The target was a type II toxin-antitoxin system VapC family toxin from Mesorhizobium.

Target sequence: MRDLPSDIDADVVIEVSRLIDDAEVLLPLPVHELVKRIRTTMQARLSDHAIEELVVEMASTRGLPMVFDNV

Starting binder sequence: SKLFEGFSPEEKVEIILSYARKLIRLYPDDDEILVKIFSLMGAAEEFEKDPDAMSSEMIEILEELKDIIEKKGSSIYRIKLVESLLNFVKAVQ

Folding the sequences together gives this model.
Amino acid sequence: MRDLPSDIDADVVIEVSRLIDDAEVLLPLPVHELVKRIRTTMQARLSDHAIEELVVEMASTRGLPMVFDNV
Amino acid sequence: SKLFEGFSPEEKVEIILSYARKLIRLYPDDDEILVKIFSLMGAAEEFEKDPDAMSSEMIEILEELKDIIEKKGSSIYRIKLVESLLNFVKAVQ
């Protein structure tokens, strides 16, 4: 979690983990859709880029392939 | 890995190209990196035509790409992105 803002707490990491686990049956992971869902669900103080970094780091650690639609 | 056993060659190529396009956006002005990414895209397109051609060339390109971006001081996020693709390409051989 090295490049994450200092205000990220365990609840954000747990929710991102839960959403990745739910999406695992729909590989490859749709990164931009997950970022949108996390932002909507968490009312996060994180930028879209910071959320994407978390998703990519967690998916990569789990060995899950991703797709990057849109900018 | 059993996570990847259901992917057609076309789906594998779409995954690889999606990573490549992301990497181009992350390195828009680095010709050394861009040459490697374009080589990867060409190798992926050859895999689509002949699925037996995929594994060794793309692995070599991605290992070289990872080394280049590490030496240039790329963020952990970017290194993880390349590692994720390298692991995928290795797993689908």

All structures and binding effects described here were predicted by computation, and none was measured in the laboratory.

The first step changed L to I at position 81, in the binder's fifth helix, where leucine lay against target F68. The mutation was flagged as probably binding more tightly than the parent sequence and was carried forward. I81 still met F68, and binder Y77 gained a contact with target H49. Isoleucine branches closer to the backbone, which may have seated this helix more favorably.

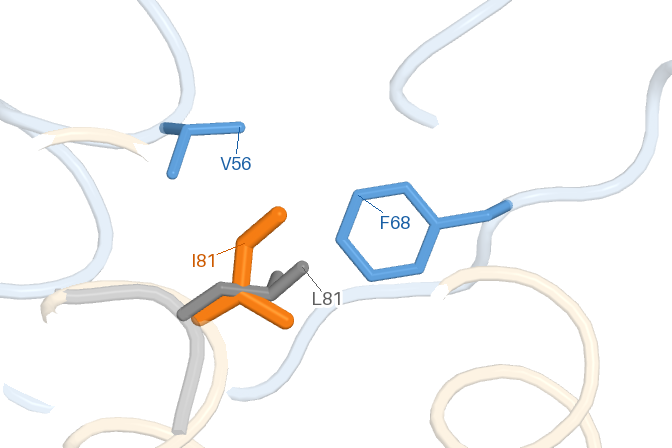
L to I at position 81 near target V56 and F68, with the old side chain gray, the new one orange and target residues blue. Only one of the repeated predictions is pictured each time, with dashes for its possible hydrogen bonds; the text counts only contacts that most of the models share.

Step 2 changed F to M at position 4, F to L at 7 and Y to V at 77. Near the binder's N terminus, F4 touched target P65, and F7 touched L27 and P28. Y77 covered H49, E52, E53 and V56 on a target helix and hydrogen-bonded to E52. The mutations were predicted to weaken affinity and were dropped. M4 retained P65, but L7 had no stable contact and V77 reached only E53 and V56. The smaller side chains probably covered too little surface.

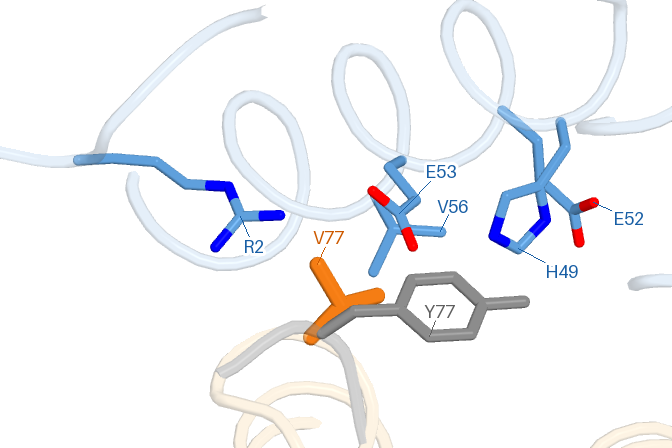
Y to V at position 77, with target R2, H49, E52, E53 and V56.

Step 3 changed I to L at position 15 and K to P at 22, both in the second helix. I15 rested on target P28, while K22 formed a salt bridge with E52 and lay against F68. Predicted binding after these mutations was much weaker, and the binder could not be placed reliably. Proline removes the charge and tends to disrupt helices, although its effect was not separated from that of L15.

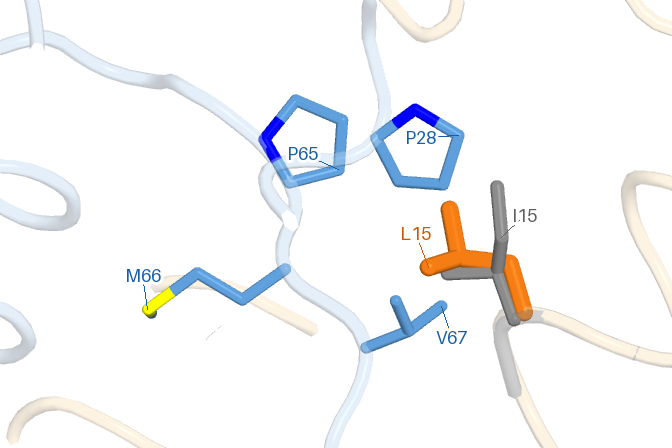
I to L at position 15, overlaid on the parent pose, with target P28, P65, M66 and V67.

Step 4 changed K to H at position 80, S to T at 84 and F to V at 88, along the fifth helix. K80 and S84 touched target S60, with K80 hydrogen-bonding to it through the backbone, and F88 lay on P65. Next to the parent sequence, the variant was predicted to bind far worse, with no dependable bound arrangement. Threonine and valine are less favorable in helices, and valine may also have left P65 uncovered.

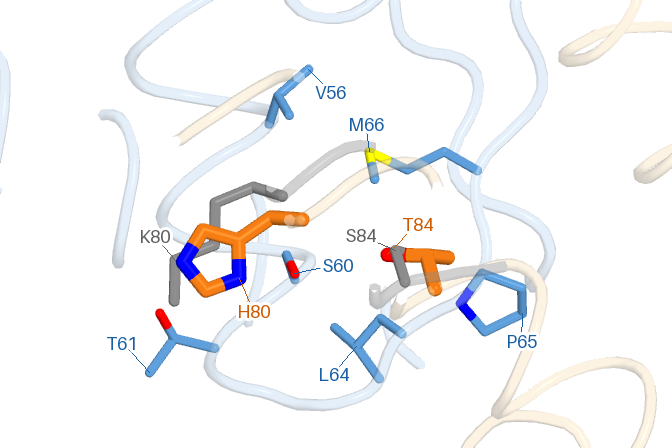
K to H at position 80 and S to T at 84, overlaid on the parent pose, with target V56, S60, T61 and L64 to M66.

Step 5 changed R to S at position 25, Y to H at 77 and I back to L at 81. R25, in the second helix, touched target V71, Y77 spanned the patch from H49 to V56, and I81 met F68. This combination was flagged as probably binding more loosely and was not kept. S25 lost V71, and L81 touched V56 and F68. H77 shifted to E53 and E57, hydrogen-bonding to the latter. Reduced coverage by the smaller ring and reversal of the first mutation may both have contributed.

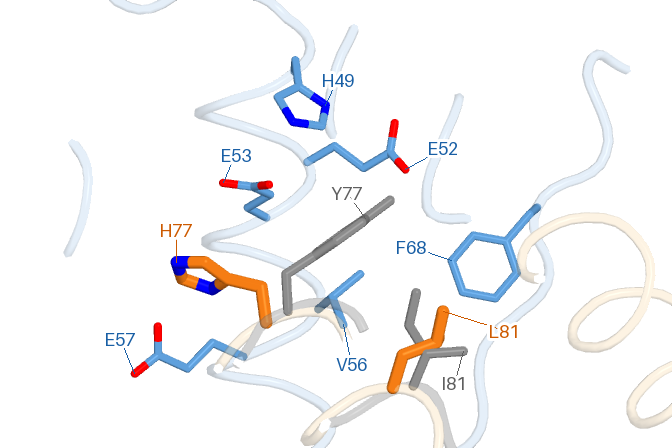
Y to H at position 77 and I to L at 81, with target H49, E52, E53, V56, E57 and F68.

Step 6 changed F to Q at position 4, I to E at 15 and F to Y at 88. Both phenylalanines contacted target P65, and I15 contacted P28. The mutations were predicted to weaken affinity sharply, and the modelled complex was uncertain. Each added polarity against a proline ring, which plausibly made these surfaces more costly to bury.

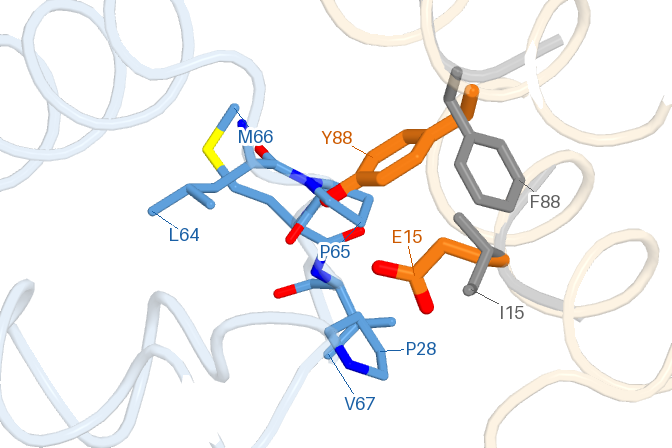
I to E at position 15 and F to Y at 88, overlaid on the parent pose, with target P28 and L64 to V67.

Step 7 changed I to L at position 15, K to A at 22 and K to R at 80. The original residues met target P28, E52 and F68, and S60, respectively. Computed binding was much weaker, and no trustworthy pose emerged. Alanine suits helices, so proline's backbone effect could not account for both this result and step 3. The variants shared L15 and the loss of the K22 salt bridge, and either could have been responsible.

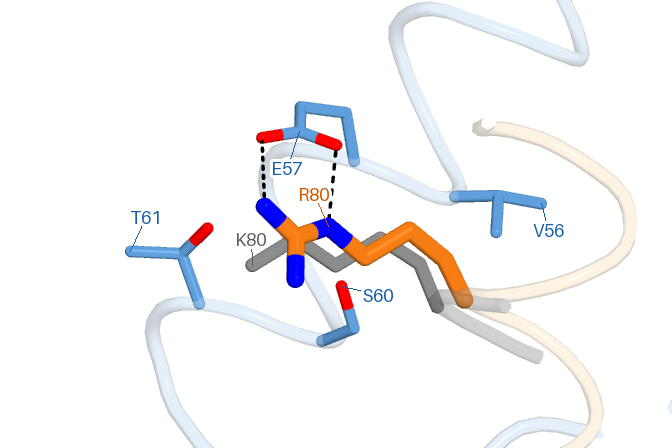
K to R at position 80, with target V56, E57, S60 and T61.

Step 8 changed L to Y at position 3, R to N at 25 and Y to F at 77. L3, in the first helix, touched target L27, R25 touched V71, and Y77 hydrogen-bonded to E52. The variant was predicted to bind about as well as the parent sequence, which was retained. Y3 kept L27, N25 lost V71, and F77 covered H49, E52, E53 and V56 without the hydrogen bond. The ring at 77 thus appeared to matter more than its hydroxyl.

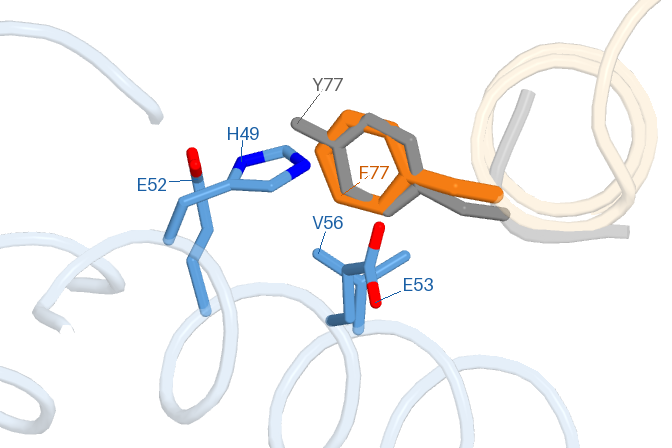
Y to F at position 77, with target H49, E52, E53 and V56.

Step 9 changed L to S at position 3 and S to W at 84, residues that touched target L27 and S60, respectively. The pair was flagged as probably binding far more loosely, and its position on the target was unresolved. Tryptophan may have been too bulky for a space occupied by serine, while S3 offered L27 little nonpolar surface.

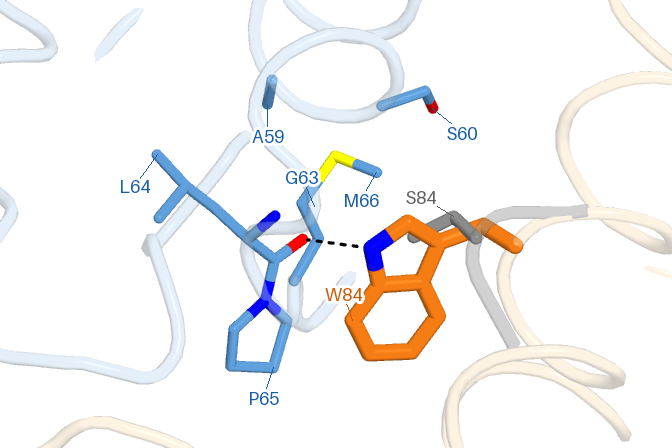
S to W at position 84, with target A59, S60 and G63 to M66.

Step 10 changed F to L at position 4 and Y to D at 19. F4 touched target P65. Y19, in the second helix, lay against M66 and F68 and hydrogen-bonded to the M66 backbone. The mutations were predicted to reduce affinity greatly. L4 kept P65, and binder S84 gained a hydrogen bond to the target L64 backbone, but D19 only grazed M66, V67 and F68. A short, charged side chain probably suited this hydrophobic loop poorly.

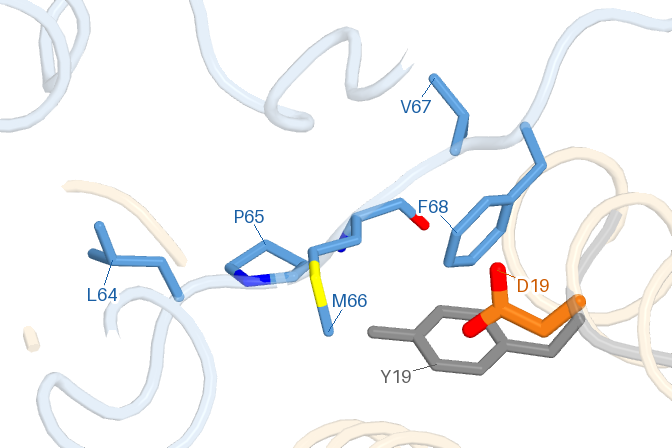
Y to D at position 19, with target L64 to F68.

Step 11 changed L to F at position 3, F to Q at 7 and Y to F at 19. L3 and F7 shared target L27, F7 also met P28, and Y19 engaged M66 and F68. Modelled binding after these mutations was much weaker, without a credible pose. Since an aromatic residue at 3 had been tolerated in step 8, the likelier causes were polar Q7 and the loss of the Y19 hydroxyl.

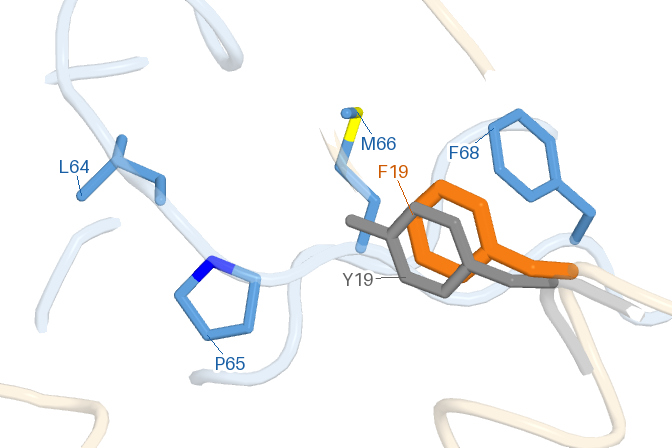
Y to F at position 19, with target L64, P65, M66 and F68.

Step 12 changed F to E at position 7, Y to R at 77 and I to K at 81. These residues covered target L27 and P28, the patch around E53 and V56, and F68, respectively. Relative to the parent sequence, the variant was expected to bind far worse and could not be positioned with confidence. Although arginine might have complemented the nearby target glutamates, all three mutations put charge where nonpolar packing was probably needed.

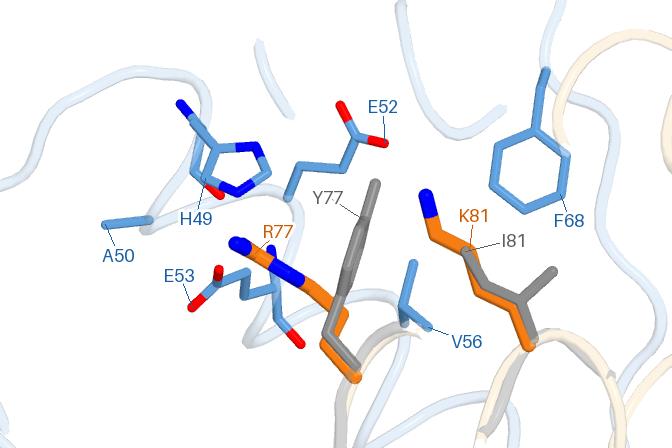
Y to R at position 77 and I to K at 81, overlaid on the parent pose, with target H49, A50, E52, E53, V56 and F68.

Step 13 changed I to R at position 76, Y to F at 77 and K to A at 80, all in the fifth helix. I76 had no stable target contact, Y77 spanned H49 to V56, and K80 met S60. The variant was flagged as probably binding more tightly and became the parent sequence. R76 lightly contacted E57, and F77 preserved the ring contacts. A80 touched E57 and kept the backbone hydrogen bond to S60. Charge complementarity at 76 and a compact, helix-favoring residue at 80 may have helped, but neither was tested alone.

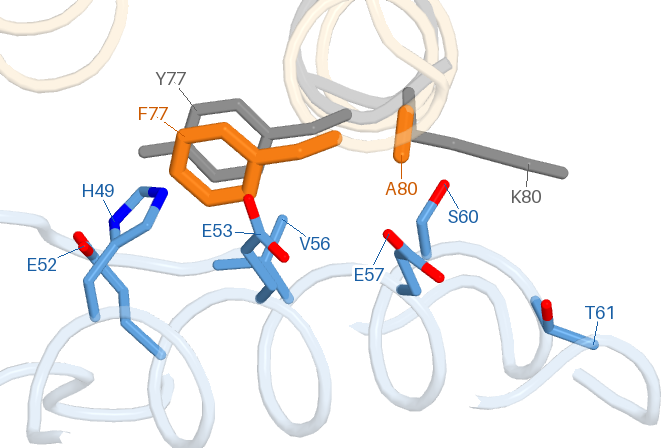
Y to F at position 77 and K to A at 80, with target H49, E52, E53, V56, E57, S60 and T61.

Step 14 changed Y to R at position 19 and R to L at 21. Y19 engaged target M66 and F68, and R21, on the same helix, formed a salt bridge with D69. The mutations were predicted to weaken affinity severely, leaving the binding mode undefined. Both the aromatic packing and the ion pair were presumably lost.

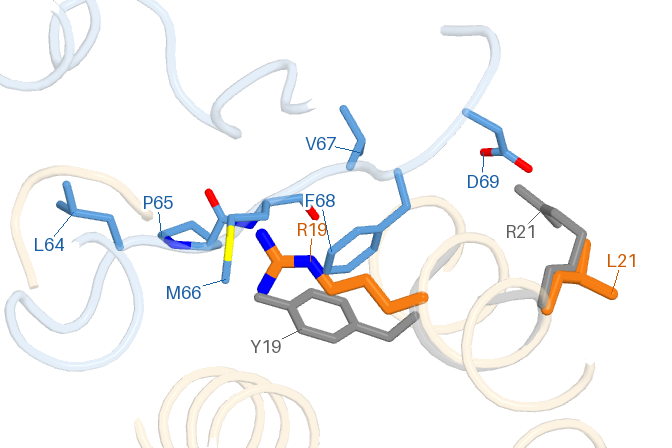
Y to R at position 19 and R to L at 21, overlaid on the parent pose, with target L64 to D69.

Step 15 changed F to Y at position 4, which touched target P65, and Y to R at 19, which touched M66 and F68. Predicted binding was again much weaker, with no reliable placement. R21 was intact here, which pointed toward the shared R19 as a liability, although Y4 could also have contributed.

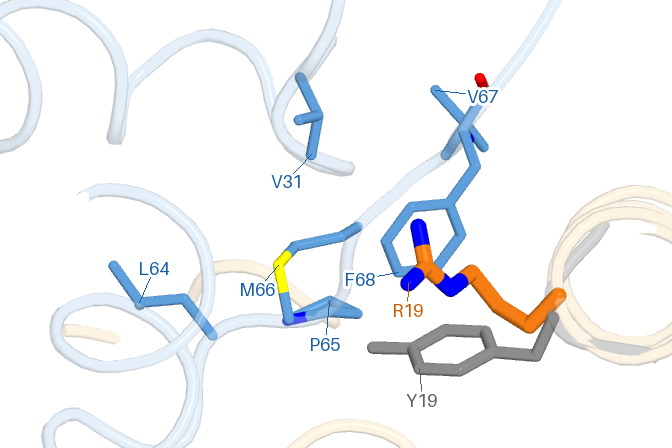
Y to R at position 19, overlaid on the parent pose, with target V31 and L64 to F68.

Step 16 changed P to K at position 28 and D to K at 52, two binder loop residues without stable target contacts. The variant was computed to bind about as well as the parent sequence and was not adopted. Neither lysine engaged the target, suggesting that positive charge away from the interface offered little.

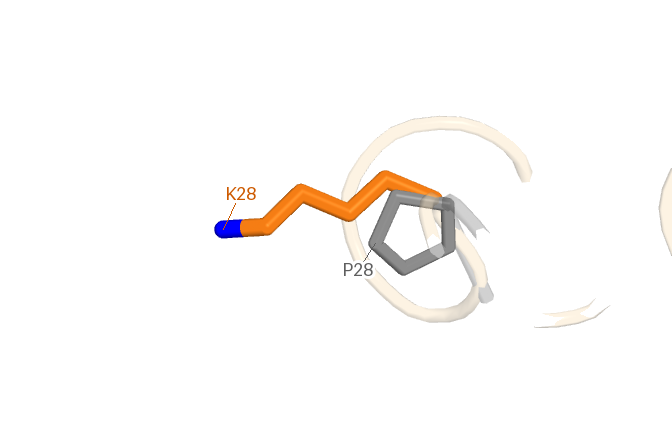
P to K at binder position 28, with no target residue close enough to be drawn.

Step 17 changed G to M at position 6, in the first helix, and V to P at 35, in the third. Neither original residue contacted the target consistently. The pair was flagged as probably binding more tightly and was carried forward. M6 lay against target L27, binder L3 replaced F4 against P65, and P35 made no stable contact. The added hydrophobic surface at 6 was the likeliest explanation, though an indirect effect of P35 was not excluded.

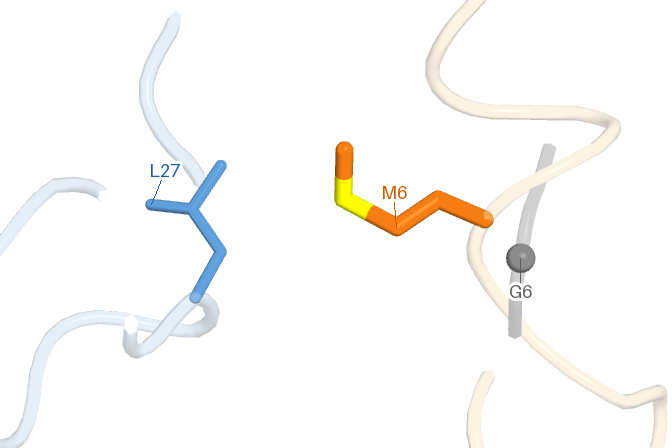
G to M at position 6, with target L27.

The best design combined the mutations from steps 1, 13 and 17 and was predicted to bind far better than the starting binder. Its interface was modelled with confidence and included a salt bridge between binder R76 and target E57.

Final binder sequence: SKLFEMFSPEEKVEIILSYARKLIRLYPDDDEILPKIFSLMGAAEEFEKDPDAMSSEMIEILEELKDIIEKKGSSRFRIAIVESLLNFVKAVQ

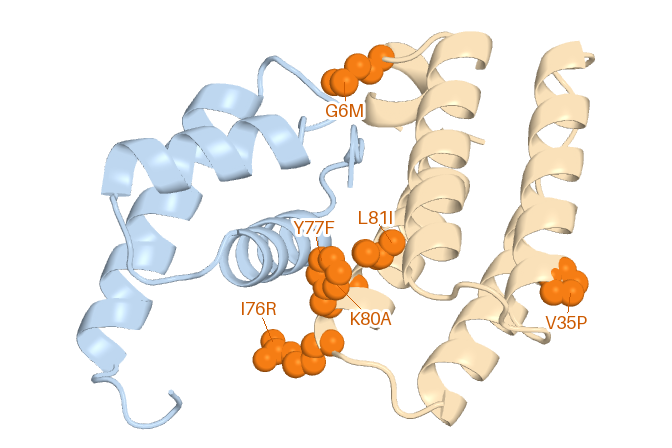
The final complex, with the target pale blue, the binder pale orange and side chains differing from the start as orange spheres.

Overall, the predictions favored nonpolar coverage of the target's loops, with binder M6, F7 and I15 against L27 and P28, L3, F7 and F88 against P65, and I81 against F68. The stretch from M66 to F68 was also met by backbone hydrogen bonds from binder S18 and Y19, and every variant lacking Y19 fared much worse. Along the target helix, the predictions favored a six-membered aromatic ring at 77, with its hydroxyl optional, small residues at 80 and 84 near S60, and positive charges at 22 and 76 paired with E52 and E57.

Because most mutations were made in groups, these preferences remained inferences. The predictions argued against polar or charged replacements at 7, 15, 19 and 81, smaller side chains at 77, bulk at 84 and loss of the lysine at 22.